Student: The target is TsaE, a tRNA threonylcarbamoyladenosine biosynthesis protein from the Patescibacteria group: MSDMASVSKISRSKKETEEIARGFLRRVLFSRIRKRAIVVGLSGELSAGKTAFVQAVGKLLRIKRKMPSPTFVIIRRYPLQGEPIENLFHLDAYRLKSGQELLYLGWREIIKNPKNLVLLEWPERVAKVMPKSHHQIEISHIEKGRRGFKIKYV

The starting minibinder is: EESLRSKLQKAAFRVADENGVTVGLRIDDPGDFVIEVIDKQGRVAVAERKDGNIVYYQEQPDGTFKRYDKVEELLKENAELLKEILDEI

Predicted structure:
Amino acid sequence: MSDMASVSKISRSKKETEEIARGFLRRVLFSRIRKRAIVVGLSGELSAGKTAFVQAVGKLLRIKRKMPSPTFVIIRRYPLQGEPIENLFHLDAYRLKSGQELLYLGWREIIKNPKNLVLLEWPERVAKVMPKSHHQIEISHIEKGRRGFKIKYV
Amino acid sequence: EESLRSKLQKAAFRVADENGVTVGLRIDDPGDFVIEVIDKQGRVAVAERKDGNIVYYQEQPDGTFKRYDKVEELLKENAELLKEILDEI
Repeated sequence: MSDMASVSKISRSKKETEEIARGFLRRVLFSRIRKRAIVVGLSGELSAGKTAFVQAVGKLLRIKRKMPSPTFVIIRRYPLQGEPIENLFHLDAYRLKSGQELLYLGWREIIKNPKNLVLLEWPERVAKVMPKSHHQIEISHIEKGRRGFKIKYV
Repeated sequence: EESLRSKLQKAAFRVADENGVTVGLRIDDPGDFVIEVIDKQGRVAVAERKDGNIVYYQEQPDGTFKRYDKVEELLKENAELLKEILDEI
């Protein structure tokens, strides 16, 4: 049943990952009417490509600088220009024990704002504070450096 | 009374908005935090407060980070951003 609600894609390169991100953005930004942020949970094994997908999204949203892996922080806010979305939030919950730490960072205000796009790595670590309806992208290793993307839209 | 966590988050996001820069945060315990500022040129600097002490890091051209004890030792633009945030709390 879960596969009937999802789209599966394979990426063999950075360029193909960018095309997957482009298709994703086209679909989630198509709706003009939102009462809340666009929230995307990125799951998958360590080093499966979650941060690379975030970087692809950032490039497509005209973030002119590199978006390094979060080494020091849990939440990073990137301002955007000339877009229907005003902020890209990149969160990494890998080291979190619960969703309480997100609440301390203003999580509820972030997810209420329809001008925010939120990409959260390791959503399972904070499941209790995730919006009930959020997009999900599972990223997996496939042989020879290929990546599988399983996308569930809300 | 506004908590340190709330003051820090508000200051960081306000400074980021006013300067058009990227900011990152981690808040662990009362008084322990990390602030990351990334300027428009992509230069990364960090302030980490742990156990009452603040240390600073500046990204070097080779992608490594050099540690400093004083904010004034960072690149001027990064230092000003971090100082503005820290002065609010």

Where do they meet?

Tutor: The binder's first strand pairs with the target strand carrying Ile74, Ile75 and Arg77. Its first helix lies against target Arg77, Phe89, Tyr104 and Leu105, while its other strands meet target Phe72, Val73 and Arg76. All structures and changes in binding here are predictions, not measurements.

Student: With that design as the reference, what does V21I/L25I/R26S do to the binder?

Tutor: It is predicted to bind far worse. In the first strand, binder Ile25 loses leucine's contact with target Leu105 and its backbone pairing with Ile74. Binder Ser26 gives up target Phe72 and Val73, though it hydrogen-bonds to Ile74. The replacements share the blame.

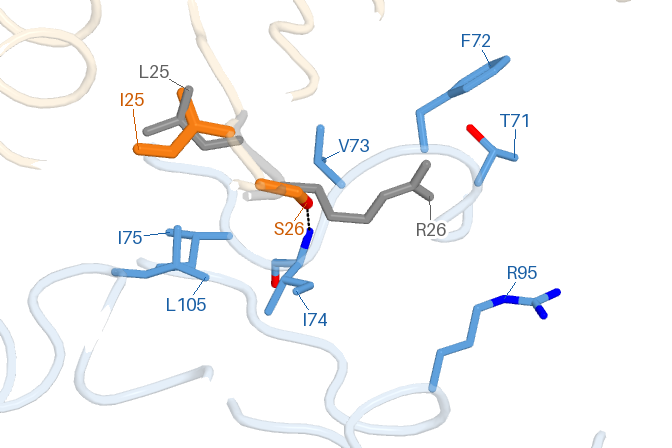
R26S and L25I near target Val73, Ile74, Ile75 and Leu105, with old side chains gray, new ones orange and target residues blue. Dashes in these pictures mark polar contacts in a single prediction; only those that persist from model to model count as bonds in the text.

Student: What about Q9R?

Tutor: Predicted affinity increases, making this the reference. Binder Gln9, in the first helix, hydrogen-bonded to the backbone of target Leu105. Arginine instead lies against Leu105 and Gly106, its longer chain perhaps covering more surface.

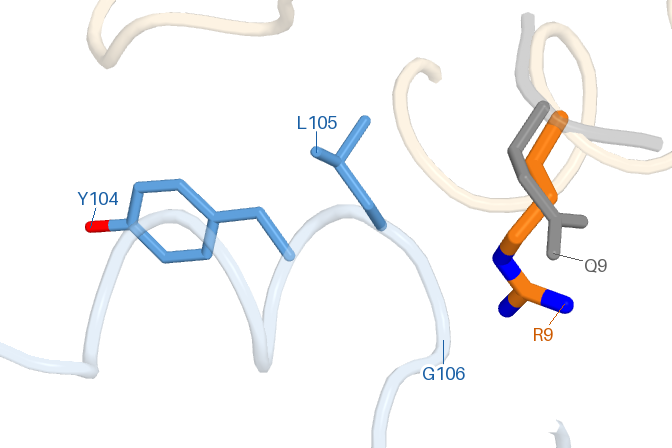
Q9R with target Tyr104, Leu105 and Gly106.

Student: And V21L/E36D?

Tutor: Computed binding goes down sharply. Binder loop residue 21 only grazes the target either way, and Asp36, in the second strand, keeps glutamate's salt bridge to target Arg76. The contacts don't explain the drop.

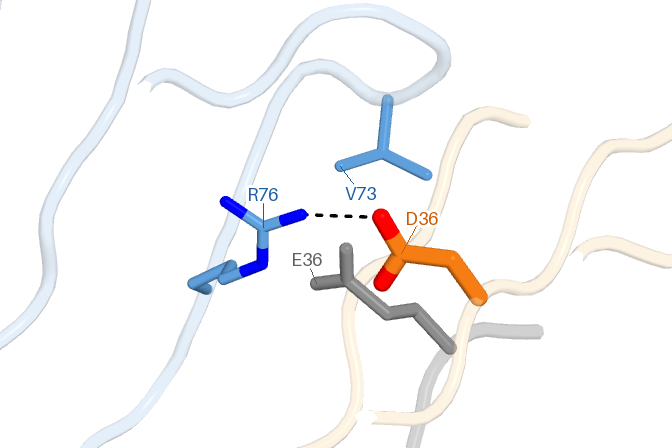
E36D with target Val73 and Arg76.

Student: How does E59N/F65I fare?

Tutor: It comes out far behind in the prediction. Neutral Asn59 in the binder's fourth strand loses the salt bridge to target Lys66. Binder Phe65 and Tyr57 rested on target Phe72; now Ile65 hardly reaches it and Tyr57 lets go. Either loss could matter.

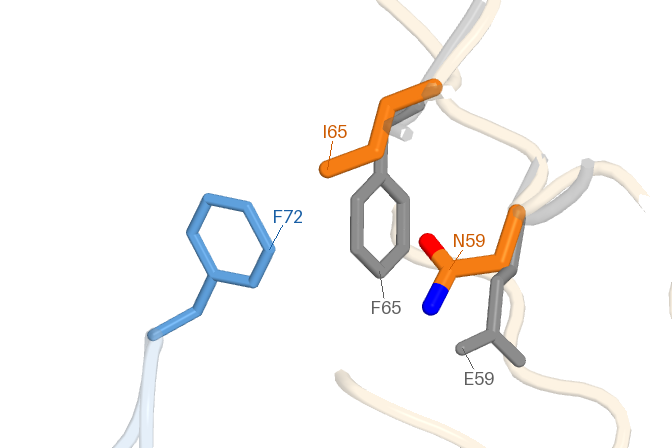
F65I and E59N near target Phe72, with the old binder laid onto the new pose.

Student: What happens with F13A?

Tutor: It is far inferior by the score. Binder Phe13 reached from the first helix to target Arg77 and Phe89. Alanine holds neither, the pose shifts, and binder Arg5 and Arg9 lose their contacts too. The ring probably anchors this helix.

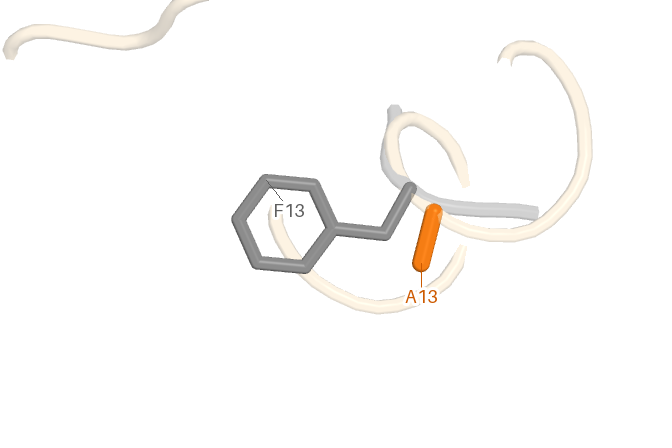
F13A, with the old binder laid onto the new pose.

Student: And F13W/G42N?

Tutor: This design is predicted to bind better and becomes the reference. Binder Trp13 keeps phenylalanine's partners, adds target Ile75, and hydrogen-bonds through its backbone to Arg77. Where glycine only brushed target Lys66, binder Asn42 in the third strand lies against Arg65 and Lys66 and hydrogen-bonds with the latter. The credit can't be divided.

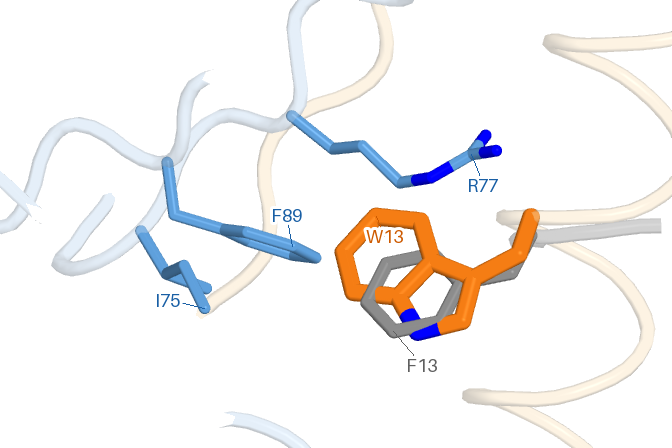
F13W with target Ile75, Arg77 and Phe89.

Student: What does R5I do?

Tutor: Computed binding stays about level, so the reference stands. Both side chains rest on target Tyr104 from the binder's first helix, suggesting that this contact needs carbon surface more than charge.

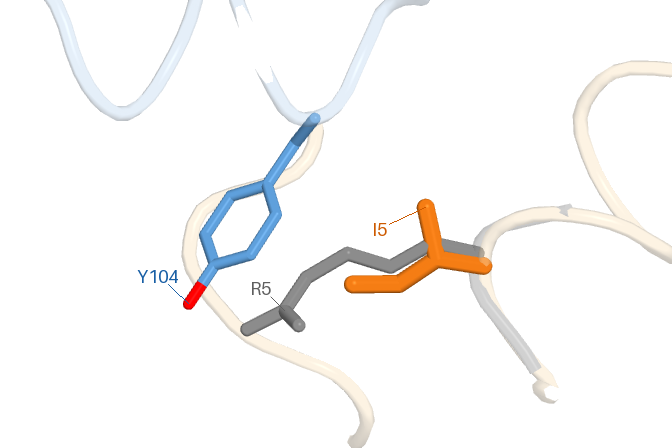
R5I with target Tyr104.

Student: And V34K?

Tutor: Predicted affinity is essentially unchanged, and the replacement isn't kept. In the binder's second strand, Lys34 retains valine's contact with target Phe72 but loses Val73. Gains elsewhere, including a salt bridge from binder Arg26 to target Glu101, may compensate.

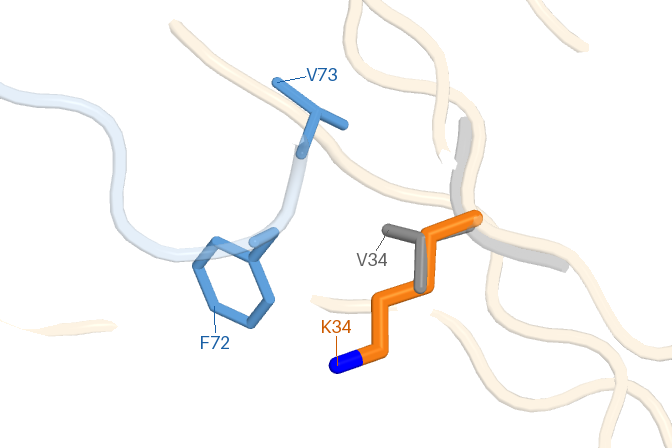
V34K with target Phe72 and Val73.

Student: How about D28V/D29N/V44I?

Tutor: It comes out ahead in the prediction and is the new reference. Binder Ile44, in the third strand, settles against target Lys66, which valine merely skimmed. Binder Asn29 loses target Tyr104, but Arg26 gains a salt bridge to target Glu101. Removing two acids near that glutamate may ease repulsion, though no replacement is isolated.

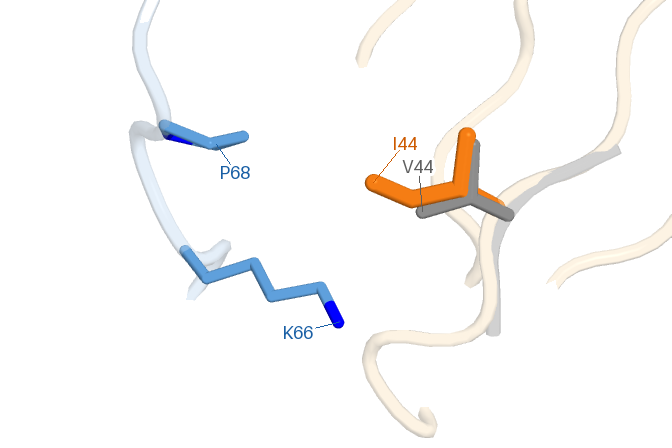
V44I with target Lys66 and Pro68.

Student: What about N42Q?

Tutor: Predicted affinity decreases steeply. Binder Asn42 hydrogen-bonded to the backbone of target Lys64 and Lys66. Glutamine makes no lasting contact, and binder Asp39 and Lys40 lose their backbone bonds to target Arg65. One extra methylene apparently puts the amide out of position.

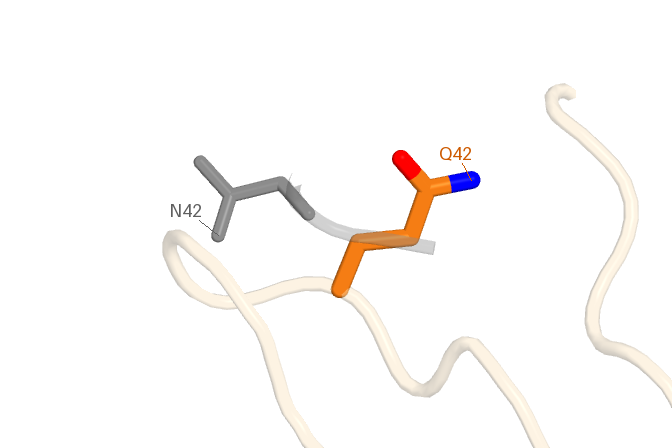
N42Q, with the old binder laid onto the new pose.

Student: And V23A/R26Y/V46M?

Tutor: Computed binding goes down a long way. Binder Ala23 still pairs with target Arg77, and Met46 still meets target Phe72. Binder Tyr26 trades the salt bridge to target Glu101 for a hydrogen bond, while its neighbors Leu25 and Ile27 lose target Leu105 and Tyr104, respectively. Those losses may contribute.

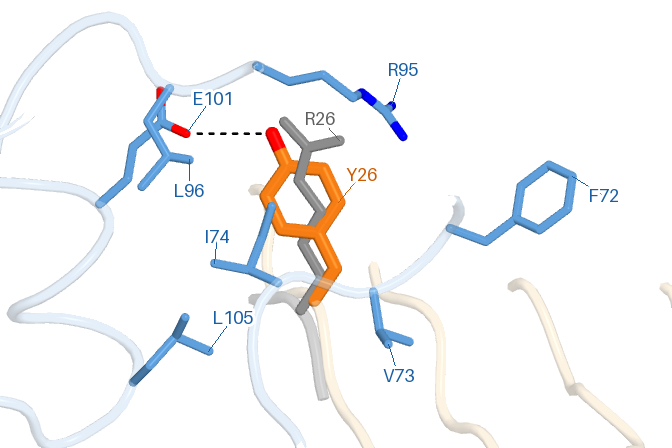
R26Y with target Val73, Ile74, Arg95 and Glu101.

Student: What comes of I44M/E59K/F65L?

Tutor: It is inferior by the score. Binder Leu65 still touches target Phe72, but Met44 and Lys59 both lose target Lys66. Turning its acidic partner positive plausibly repels that lysine, although the effects aren't separable.

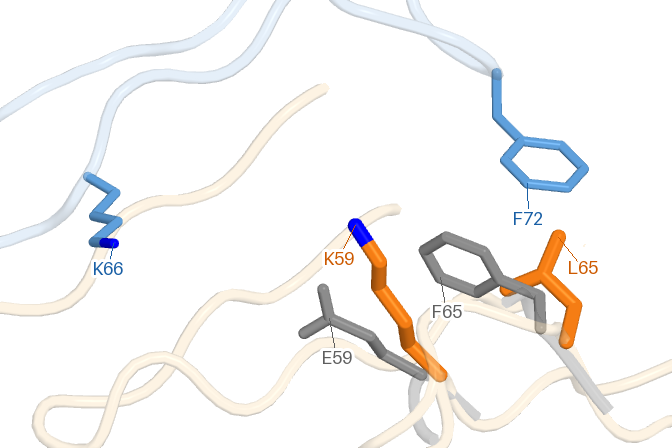
F65L and E59K with target Lys66 and Phe72.

Student: And V34A/D39S?

Tutor: It is predicted to bind much worse, and its placement is too uncertain to read contacts. In the reference, binder Val34 touches target Phe72 and Val73, and Asp39 bonds through its backbone to target Arg65. Alanine offers less surface than valine or lysine, but the serine could equally be responsible.

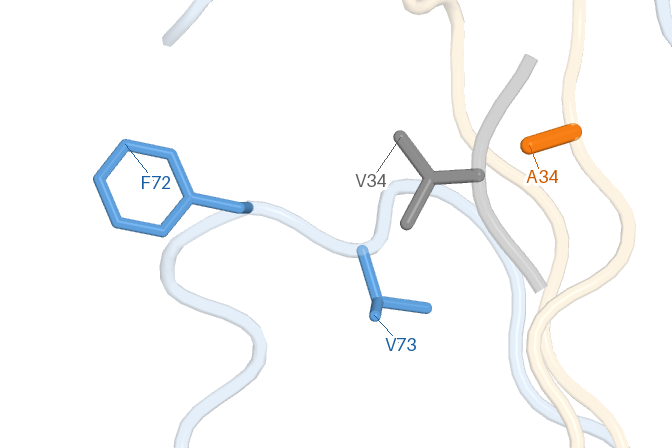
V34A with target Phe72 and Val73.

Student: What does D17K do?

Tutor: Predicted affinity decreases greatly. Binder Asp17, in the first helix, formed a salt bridge with target Arg77. Lysine finds no stable partner, as expected when a positive charge faces another.

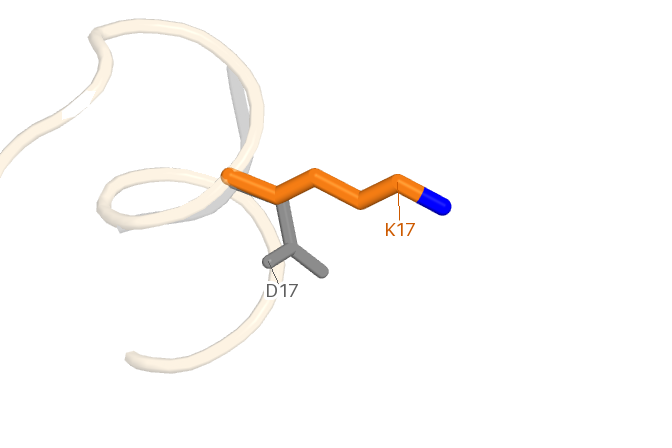
D17K, with the old binder laid onto the new pose.

Student: And R9F/V28D/N42G?

Tutor: It comes out well behind in the prediction. Binder Phe9 still covers target Leu105 and Gly106 but cannot make arginine's hydrogen bond to the Tyr104 backbone. Binder Gly42 gives up asparagine's hydrogen bonds, and with Asp28 restored, Arg26 loses its salt bridge to target Glu101. Each could contribute.

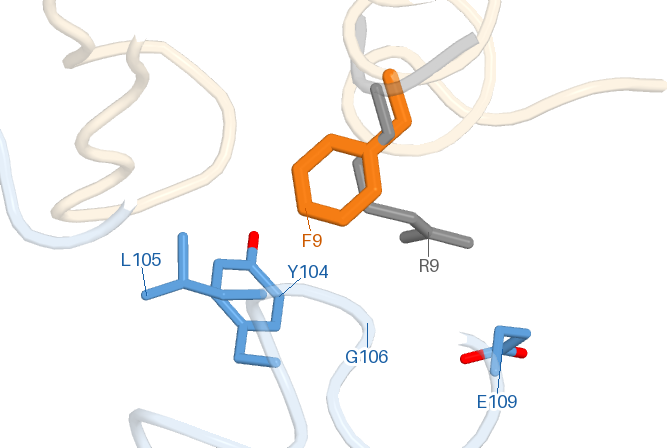
R9F with target Tyr104, Leu105, Gly106 and Glu109.

Student: How does L25Q fare?

Tutor: Computed binding goes down heavily, with no reliable placement. Binder Leu25 paired its backbone with target Ile74 and Ile75 and set its side chain against Leu105. A polar amide probably suits that greasy patch poorly.

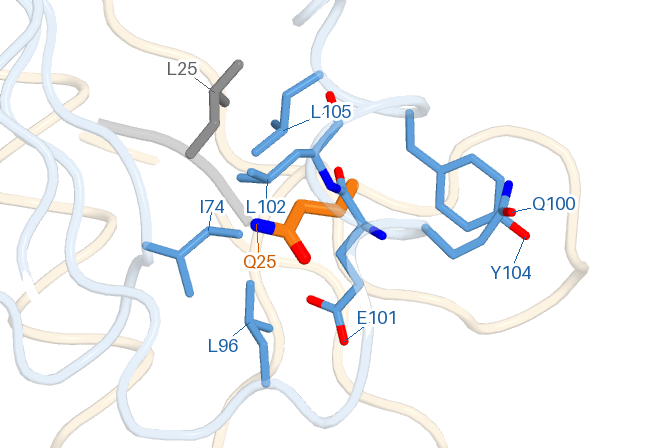
L25Q laid onto the earlier design's pose, near target Ile74, Leu96, Leu102 and Leu105.

Student: What about I38Y?

Tutor: The design is much inferior by the score. Binder Ile38, in the second strand, nestled against target Arg65 and Arg76. Tyrosine meets Lys66 and Pro68 instead and hydrogen-bonds to Arg76, but binder Thr22 loses both arginines. The bulky ring seems to disturb the surrounding fit.

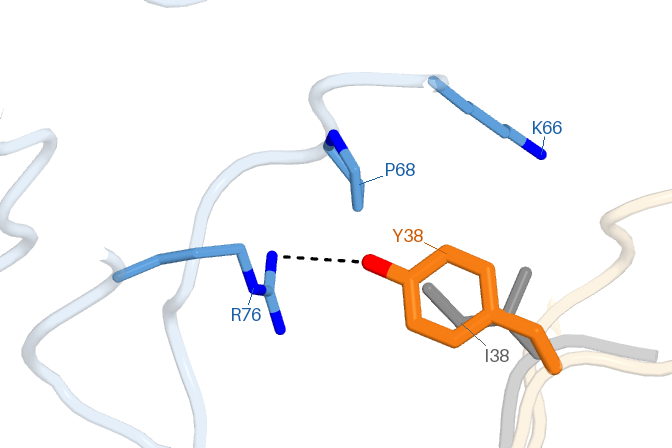
I38Y with target Lys66, Pro68 and Arg76, with the old binder laid onto the new pose.

Student: And D17N/R26A/I44K?

Tutor: It is predicted to bind far worse, and where it sits is unclear. The replacements remove the binder charges that paired with target Arg77 and Glu101 and put a lysine where Ile44 met target Lys66. Any of these might be responsible.

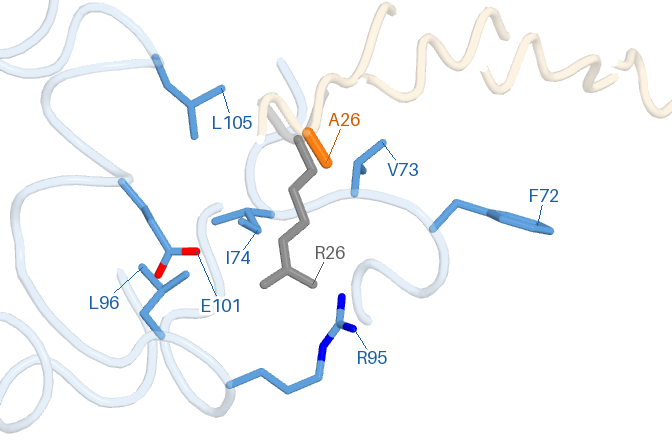
R26A with target Val73, Ile74, Arg95 and Glu101.

Student: Which design leads overall?

Tutor: The one carrying Q9R/F13W/D28V/D29N/G42N/V44I. It is predicted to bind far better than the start, with a confidently modelled interface. Its sequence is: EESLRSKLRKAAWRVADENGVTVGLRIVNPGDFVIEVIDKQNRIAVAERKDGNIVYYQEQPDGTFKRYDKVEELLKENAELLKEILDEI

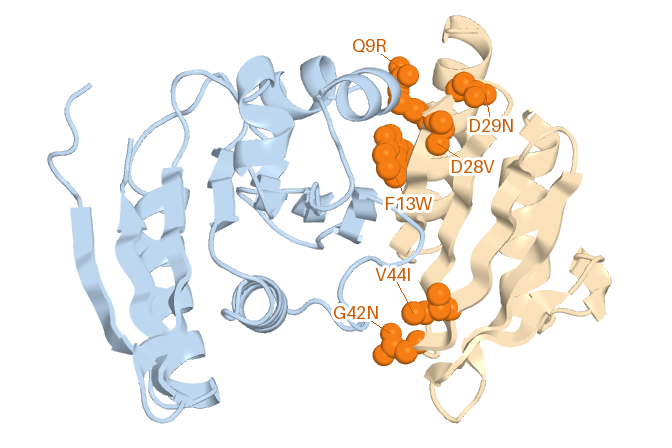
The final complex, with the target pale blue, the binder pale orange and side chains that differ from the start as orange spheres.

Student: So what does this target want from a binder?

Tutor: The predictions favor a strand paired with target Ile74, Ile75 and Arg77, with binder Leu25 against target Leu105. On the binder's helix, they favor a large aromatic at 13 beside target Arg77 and Phe89, an acid at 17 for that arginine, and Arg9 over target Leu105 and Gly106. Binder Asn42 suits the backbone of the target's Lys64–Lys66 loop, and compact Ile38 fits against target Arg65 and Arg76.

Less certainly, since these changed only in combination, they favor binder Arg26 with neutral neighbors near target Glu101, Ile44 and Glu59 at target Lys66, and Phe65 on target Phe72. Binder position 5 tolerates isoleucine, and 34 tolerates lysine. The predictions argue against a tiny side chain at 13, a positive one at 17, a polar one at 25, a bulky ring at 38 and a longer amide at 42.